# Fitting a minibinder to the helices of FliA

A phenylalanine stands out from a helix rich in alanine, leucine and isoleucine on FliA, a flagellar biosynthesis protein from the Telluria group. The design studied here is a 63-residue minibinder that meets this site with its first and third helices. All structures and effects on binding come from a computer model, with nothing measured at the bench.

Target sequence, possibly one domain of the protein: MRPDAGEVSDLWAYYVHSRDPAARERLLAAYTEFARMLAAKVFARRIFTEMEFDDYFQYARVGLIEAIDRYEPARGIKFETYASSRINGAMLNGIETCSELQQQLHARKRLVSQRVASLAEKAPEQAGAQDVFARLAEIAIGLAVGLALEESGMHMSEDAHYADNSYTAVEMKRLQSRIKVAVRALPPNQRQVITSHYLHHMAFEEVATNMSLTRGRVSQLHKQALAGLRIQLEKSSDMDLRF

Starting binder: SLEEFLKKVYKLFQKLLNGEISVDEVIKKTEKLFEESGIFSKEAKKRVRFLIKLLKIVRKYSQ

Modelled complex:
């Protein structure tokens, strides 16, 4: 499927002089199997399994294109030797980008685990119904608080009138606004824990370092903050529970 | 049977936090359990509706 060496050599001589787009495409086609072979080597030795072969091959093609554009045959180095490092580098950059996304997903799971550990207690069997309601509300508030603090707003409530009646959309927008007000009304240390953890996505260890507190103290402030938010929101909830 | 309702909802919340079910599934199952558990006091109904409102905010932004 590759042209023989004489044809490729003539094509290089023509392309270097002319920069003809058709010659460039023929060179790309001539070296596609070389790029595929390099992708197959990297894929066969992969540690990171979230990418498919076609992803490796596409990164390899990007590197091949860049190599074709920059190669100088007159320097006497074989194209495959010159291009190999560029193609491998392009694949490494693509792998690194995908690995970063997986690291971000793991960090988010860690934040959720810290919230669960801070709020979870083993005593729902011994707690009265009011204590269980409070605990459930605090969990739900924790899930919602980061989203309610974001500045990008809630276009969904305005654009989704046909999916929900407008009365329900207005009630939910009011609740989100009340969450924001309640966070601003928290004692300073509690507010800082909530904003750092839920808005700025800091693990409790990072919050503790920044506040010169222990991780255990941050966990206590987190629990106290969510209890405070619940109390504030429950005091006004009579009007928000109406249909 | 309010205690029984709350134990079931608490287990749903644990599954949600563990990533085993979606927010939409928790809302639907909580609403179904609420309907099936019979008559609750006015106060309990208010509190259940509050929980559901909070979860609906989460669903809206989770897609």

That phenylalanine is the target's Phe133. Throughout, residues numbered above 100 belong to the target and the rest to the binder. Each round makes a few swaps in the template, the best design so far, and is judged against it.

## Around the target's Phe133

Problem: Round 1 makes L6I/R49P, in helices 1 and 3 respectively. How does the binder respond?

Solution: It is predicted to bind far more weakly, and the model cannot place it reliably. Leu6 had rested against Ala129, Val132 and Phe133, and Arg49 against Phe243. Proline lacks the backbone NH that a helix needs, making it the likelier culprit, though neither swap is tested alone.

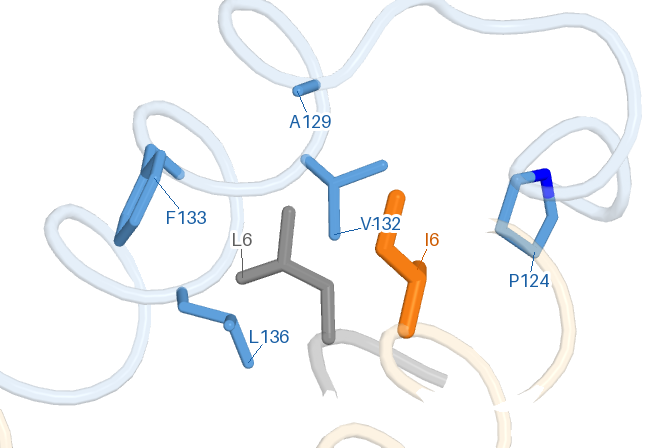
L6I, laid onto the template's pose near Ala129, Val132 and Phe133, with the old side chain gray, the new one orange and target residues blue. Each close-up shows one of several predicted models, with close polar atoms joined by dashes; a bond that most other predictions lack is treated as absent in the text.

Problem: What follows from V9W/A44N/K46M in round 2?

Solution: The trio is predicted to be very harmful. Trp9 adds Phe133 to valine's contact with Leu136, and Asn44 meets Phe133 more fully than alanine did. Met46, however, trades lysine's salt bridge to Asp238 for contacts with Met239 and Arg242. The extra packing may not repay the lost charge pair.

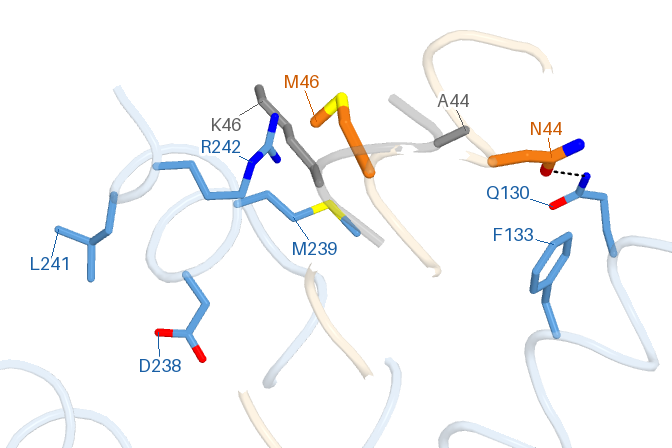
K46M and A44N, with target Phe133, Asp238, Met239 and Arg242.

Problem: Round 3 alters helix 3 with R47E/L51I. What happens?

Solution: The pair is predicted to weaken binding. Arg47 hydrogen-bonded to Gln130 and paired with Glu234 while lying near the like-charged Arg230. Glu47 pairs with Arg230 but faces Glu234, so the repulsion probably just moves, and the hydrogen bond disappears. Ile51 keeps leucine's contacts with Leu136 and Ala137 but loses Phe133.

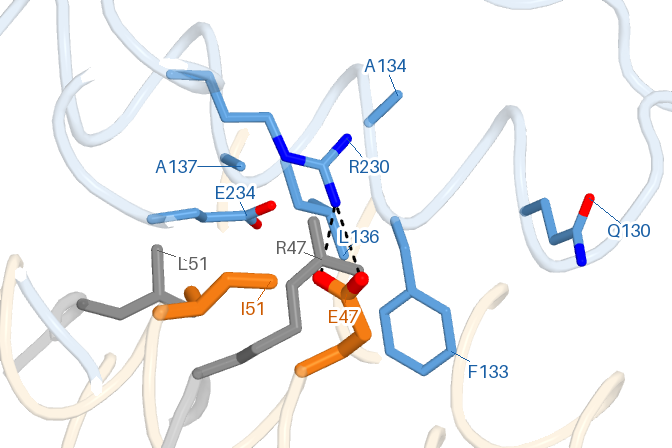
R47E and L51I, with target Gln130, Phe133, Leu136, Arg230 and Glu234.

Problem: How do the same positions take R47M/L51E in round 4?

Solution: Predicted binding drops steeply, and no trustworthy pose emerges. Methionine cannot reproduce the polar bonds of Arg47. Glutamate brings a charge to where Leu51 met Phe133, Leu136 and Ala137, a nonpolar patch that is probably costly for it to occupy.

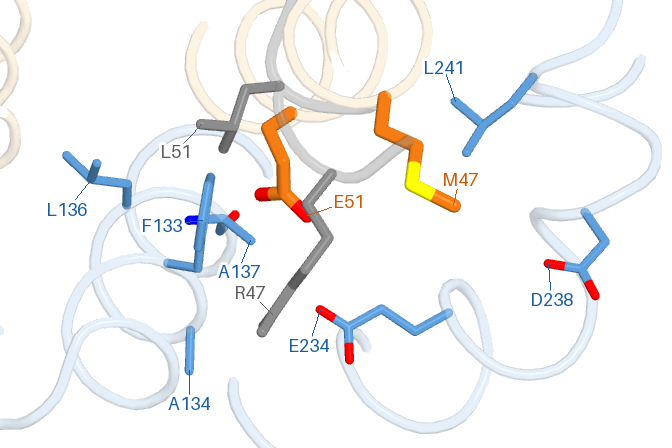
R47M and L51E, laid onto the template's pose by target Phe133, Leu136, Ala137 and Glu234.

Problem: Round 5 brings L2V/R47P. What is the effect?

Solution: This variant is predicted to bind much more weakly, with its placement uncertain. Leu2 and Arg47 both touched Phe133. Valine has less reach than leucine, while proline gives up arginine's polar bonds and may distort helix 3.

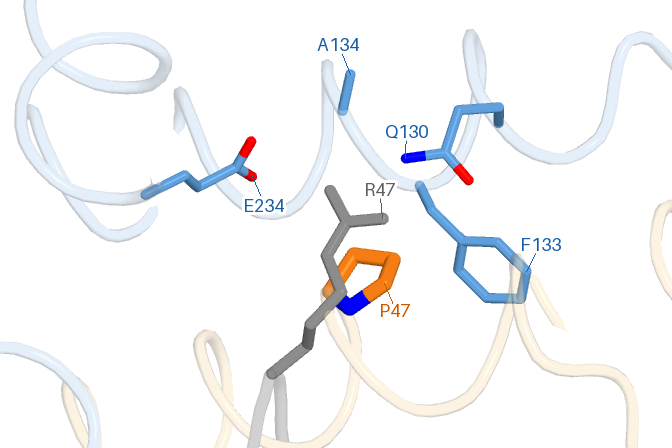
R47P, with target Gln130, Phe133 and Glu234.

## Along the binder's third helix

Problem: Round 6 keeps its swaps hydrophobic, with V48I/L54F/Y61F. How does it fare?

Solution: The set is predicted to be harmful. Ile48 touches Phe133 as valine did. Phe54 adds Ala144 to leucine's partners, Ala140, Ile141 and Leu175, and Phe61 newly reaches Met172 and Leu175. But the binder shifts, and the Arg47 salt bridge to Glu234 breaks. A ring at 54 may be too bulky for the original seating.

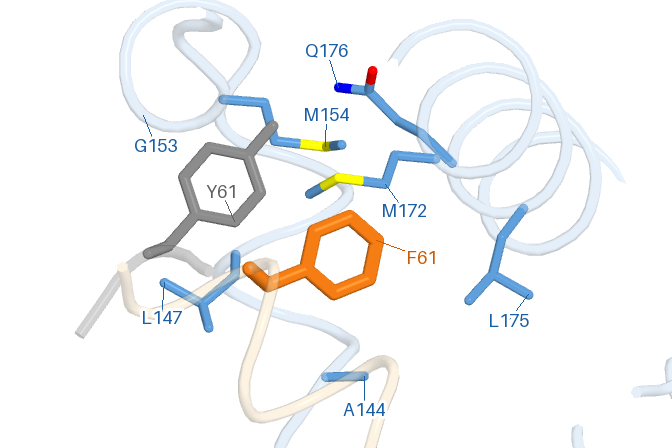
Y61F, with target Leu147, Met154, Met172 and Leu175.

Problem: What does round 7, Y10R/L16F/I57N, do across the two helices?

Solution: It is predicted to weaken binding severely, leaving the pose unresolved. Tyr10 had covered Leu136, Leu16 only grazed Leu143, and Ile57 lay against Met172 and Leu175. Charged arginine and polar asparagine are plausibly poor partners for these greasy residues.

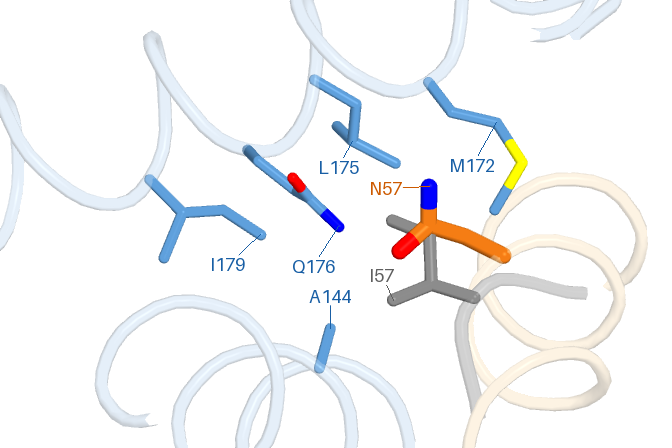
I57N, with target Met172, Leu175 and Ile179.

Problem: Round 8 replaces two basic residues through R47Q/K60Y. What results?

Solution: The variant is predicted to bind more tightly and becomes the template. Gln47 keeps the Gln130 hydrogen bond and the Phe133 contact, shedding both the Glu234 salt bridge and the repulsion from Arg230. Where Lys60 touched Met156, Tyr60 lies across Thr168, Ala169 and Met172, and neighboring Tyr61 gains a hydrogen bond to the Met172 backbone. A neutral amide between opposite charges and a ring on a largely nonpolar surface could both contribute.

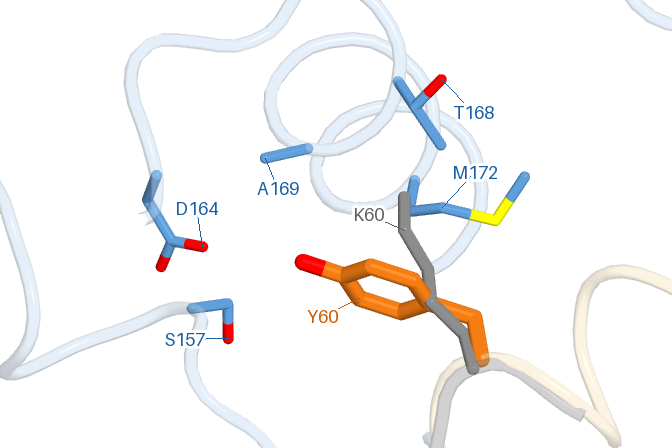
K60Y, with the old binder laid onto the new pose beside target Thr168, Ala169 and Met172.

Problem: Round 9 applies L51G/Y61N to this template. Where does that lead?

Solution: A large loss of binding is predicted, and the model settles on no dependable pose. Glycine removes the side chain that met Leu136 and tends to loosen helices. Asparagine is probably too short to replace Tyr61, which touched Leu147, His155, Met172 and Gln176 and hydrogen-bonded to the last two.

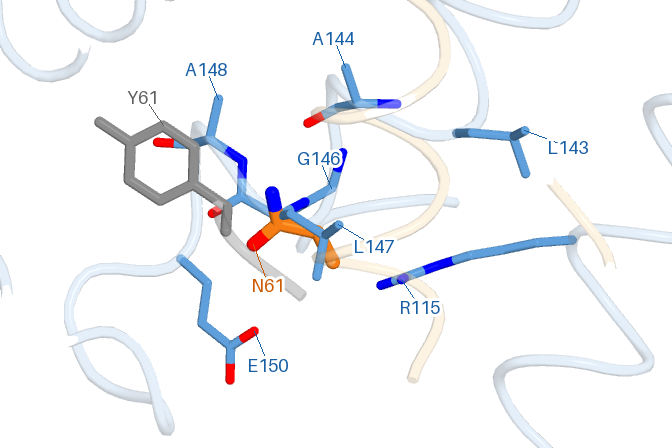
Y61N, laid onto the template's pose near target Ala144, Leu147 and Ala148.

Problem: What comes of E3A/Q47N/F50Y in round 10?

Solution: These swaps are predicted to be harmful. Glu3 only brushed Ala129, so alanine gives up little contact. Asn47 keeps Phe133 but misses the Gln130 hydrogen bond. Phe50 had nestled among Phe133, Ala137, Leu233, Glu234 and Met239, whereas Tyr50 retains only Glu234, suggesting that a hydroxyl fits this mostly nonpolar pocket poorly.

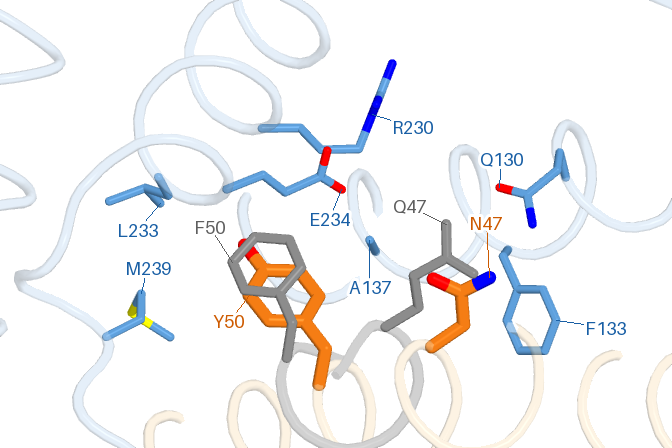
F50Y and Q47N, with target Gln130, Phe133, Leu233 and Glu234.

Problem: Round 11, V48A/Y61I/S62Y, includes the binder's C-terminal end. How does it compare?

Solution: It is predicted to bind far more weakly. Ala48 loses valine's faint touch on Phe133, and Tyr62 reaches Val112 and Leu147, where serine only skimmed the latter. Ile61 meets Leu147 and Ala148 but lacks tyrosine's hydrogen bonds to Met172 and Gln176, perhaps the costliest change.

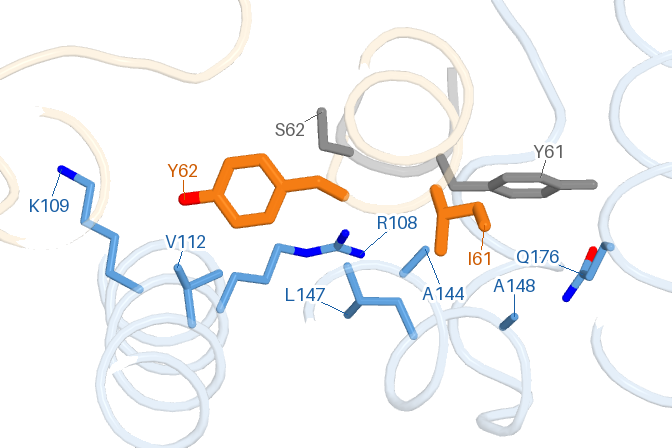
Y61I and S62Y, with target Val112, Leu147, Ala148 and Gln176.

## Leu136 and the target's C-terminal stretch

Problem: In round 12, what does V9M/Q47S/K53W do?

Solution: The combination is predicted to weaken binding. Met9 touches Leu136 just as valine did. Ser47 stays by Phe133 but loses the Gln130 hydrogen bond, possibly for lack of reach. Trp53 keeps lysine's contact with Leu175 and exchanges Phe243 for Ser237 and Leu241, while giving up a positive charge near several acidic target residues.

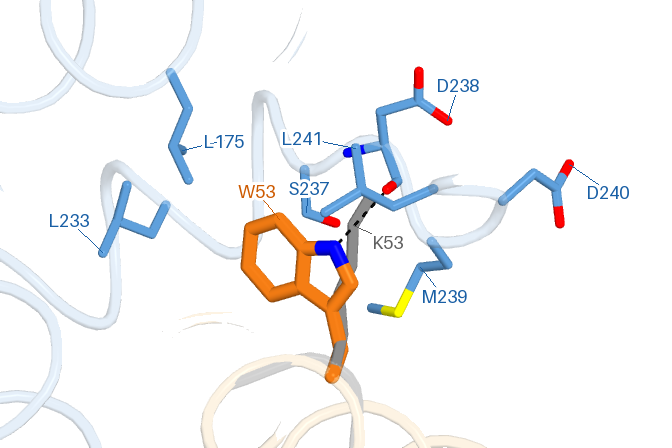
K53W, with target Leu175, Ser237 and Leu241.

Problem: Round 13 combines Y10E/Q47F/V48W. What is the verdict?

Solution: The swaps are predicted to be severely harmful, and the binder's position becomes doubtful. Glu10 replaces the ring on Leu136 with a charge, and Phe47 cannot hydrogen-bond to Gln130. Tryptophan may also crowd Phe133, which Val48 scarcely reached.

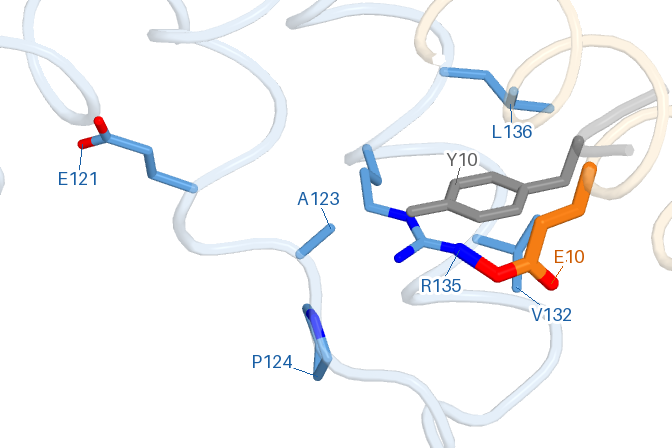
Y10E, with target Ala123, Arg135 and Leu136.

Problem: How does E3K/Q47N/K53R play out in round 14?

Solution: It is predicted to be harmless but brings no clear gain, so the template stays. Position 3 remains marginal, brushing Glu125 instead of Ala129. Asn47 keeps the Gln130 hydrogen bond this time, so asparagine alone may not explain round 10. Arg53 holds on to Leu175, swaps Phe243 for Met239 and Leu241, and hydrogen-bonds to the backbone of Asp238 and Met239.

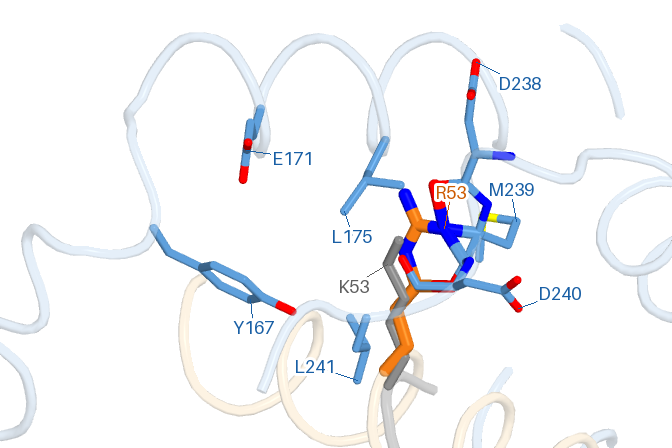
K53R, with target Leu175, Asp238, Met239 and Leu241.

## Between the target's Ala140 and Leu175

Problem: Round 15 introduces aromatic rings with L2Y/L54W. What do they do?

Solution: Together they are predicted to weaken binding. Tyr2 hardly reaches Ala129, against which leucine sat. Trp54 keeps Ala140 and Ile141, drops Ala137 and spreads to Ala144, Leu175, Leu233 and Met239. Meanwhile Phe50 loses Leu233, so the large ring may be displacing its neighbor.

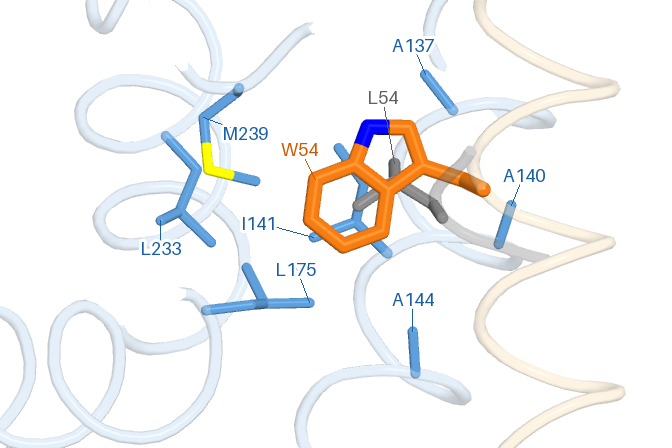
L54W, with target Ala140, Ile141, Leu175 and Leu233.

Problem: What is the effect of Q14E/L54I/I57F in round 16?

Solution: The trio is predicted to strengthen binding and is carried forward as the template. Position 14 has no lasting target contact before or after. Ile54 keeps Ala140 and Ile141 and trades Ala137 for Leu175. Phe57 extends isoleucine's contacts with Leu175 and Ile179 to Ala144, Ala148, Met172 and Gln176, although Tyr61 loses its backbone hydrogen bond. The small alanines plausibly leave room for a ring to bridge the target's helices, but the credit belongs to the set.

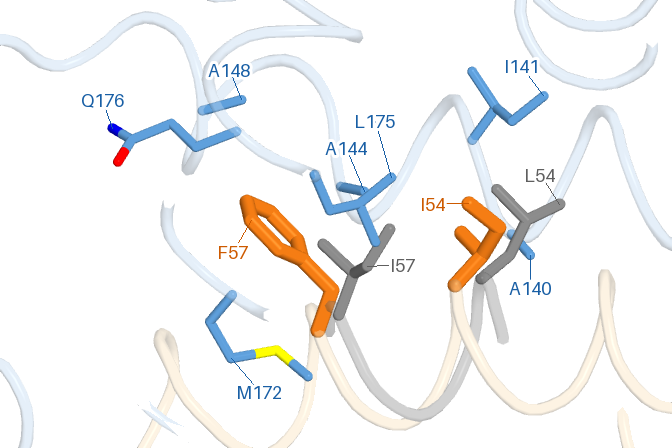
I57F and L54I, with target Ala140, Ala144, Ala148, Met172 and Leu175.

Problem: Round 17 restores starting residues with Q47R/F57I/Y60K. How does that go?

Solution: The reversal is predicted to be harmful. Arg47 again lies near Arg230, now without the Gln130 hydrogen bond. Ile57 loses Ala144, Ala148 and Ile179, and Lys60 leaves Thr168 and Met172 to hover by Ser157 and Asp159. This supports Gln47, Phe57 and Tyr60 as a group without separating their contributions.

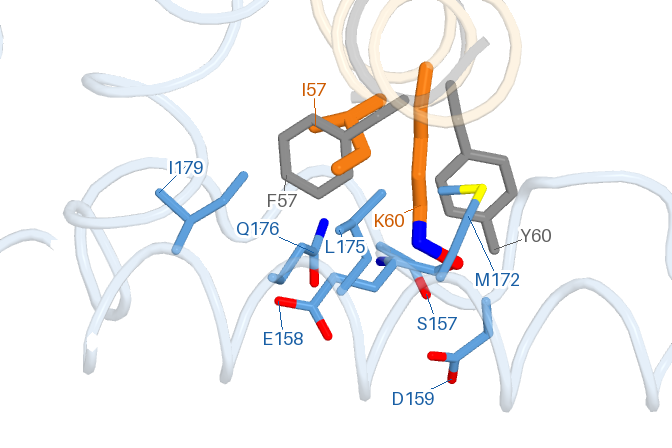
F57I and Y60K, with target Ser157, Asp159, Met172, Leu175 and Ile179.

## What the FliA site asks of a binder

The best design is that of round 16, carrying Q14E/R47Q/L54I/I57F/K60Y. It is predicted to bind far more tightly than the starting binder, and its interface is modelled with confidence.

Final binder: SLEEFLKKVYKLFEKLLNGEISVDEVIKKTEKLFEESGIFSKEAKKQVRFLIKILKFVRYYSQ

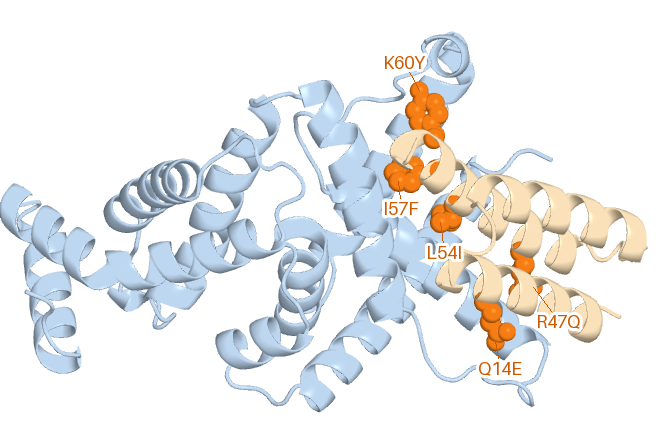
The final complex, with the target pale blue, the binder pale orange and side chains that differ from the start as orange spheres.

The predictions favor a hydrophobic face on helix 1, where the binder's Leu2, Leu6, Val9, Tyr10, Phe13 and Leu17 cover a target surface centered on Phe133, Leu136 and Ile139. On helix 3, they favor phenylalanine at 50 against Leu233, leucine at 51 against Leu136, and a medium aliphatic residue at 54 against Ala140 and Ile141. Aromatic rings suit 57 and 60 around Met172, with a tyrosine at 61 that can hydrogen-bond to Gln176.

Among the polar positions, the preferred designs have a neutral amide at 47 bonding to Gln130, lysine at 46 pairing with Asp238, and a basic residue at 53.

Since swaps always came in groups, the warnings are inferences. The predictions argue against proline in helix 3, charges facing Leu136, large rings at 54, and replacing Phe50 or Tyr61. They also show that a side chain can touch more of the target while the design as a whole fares worse.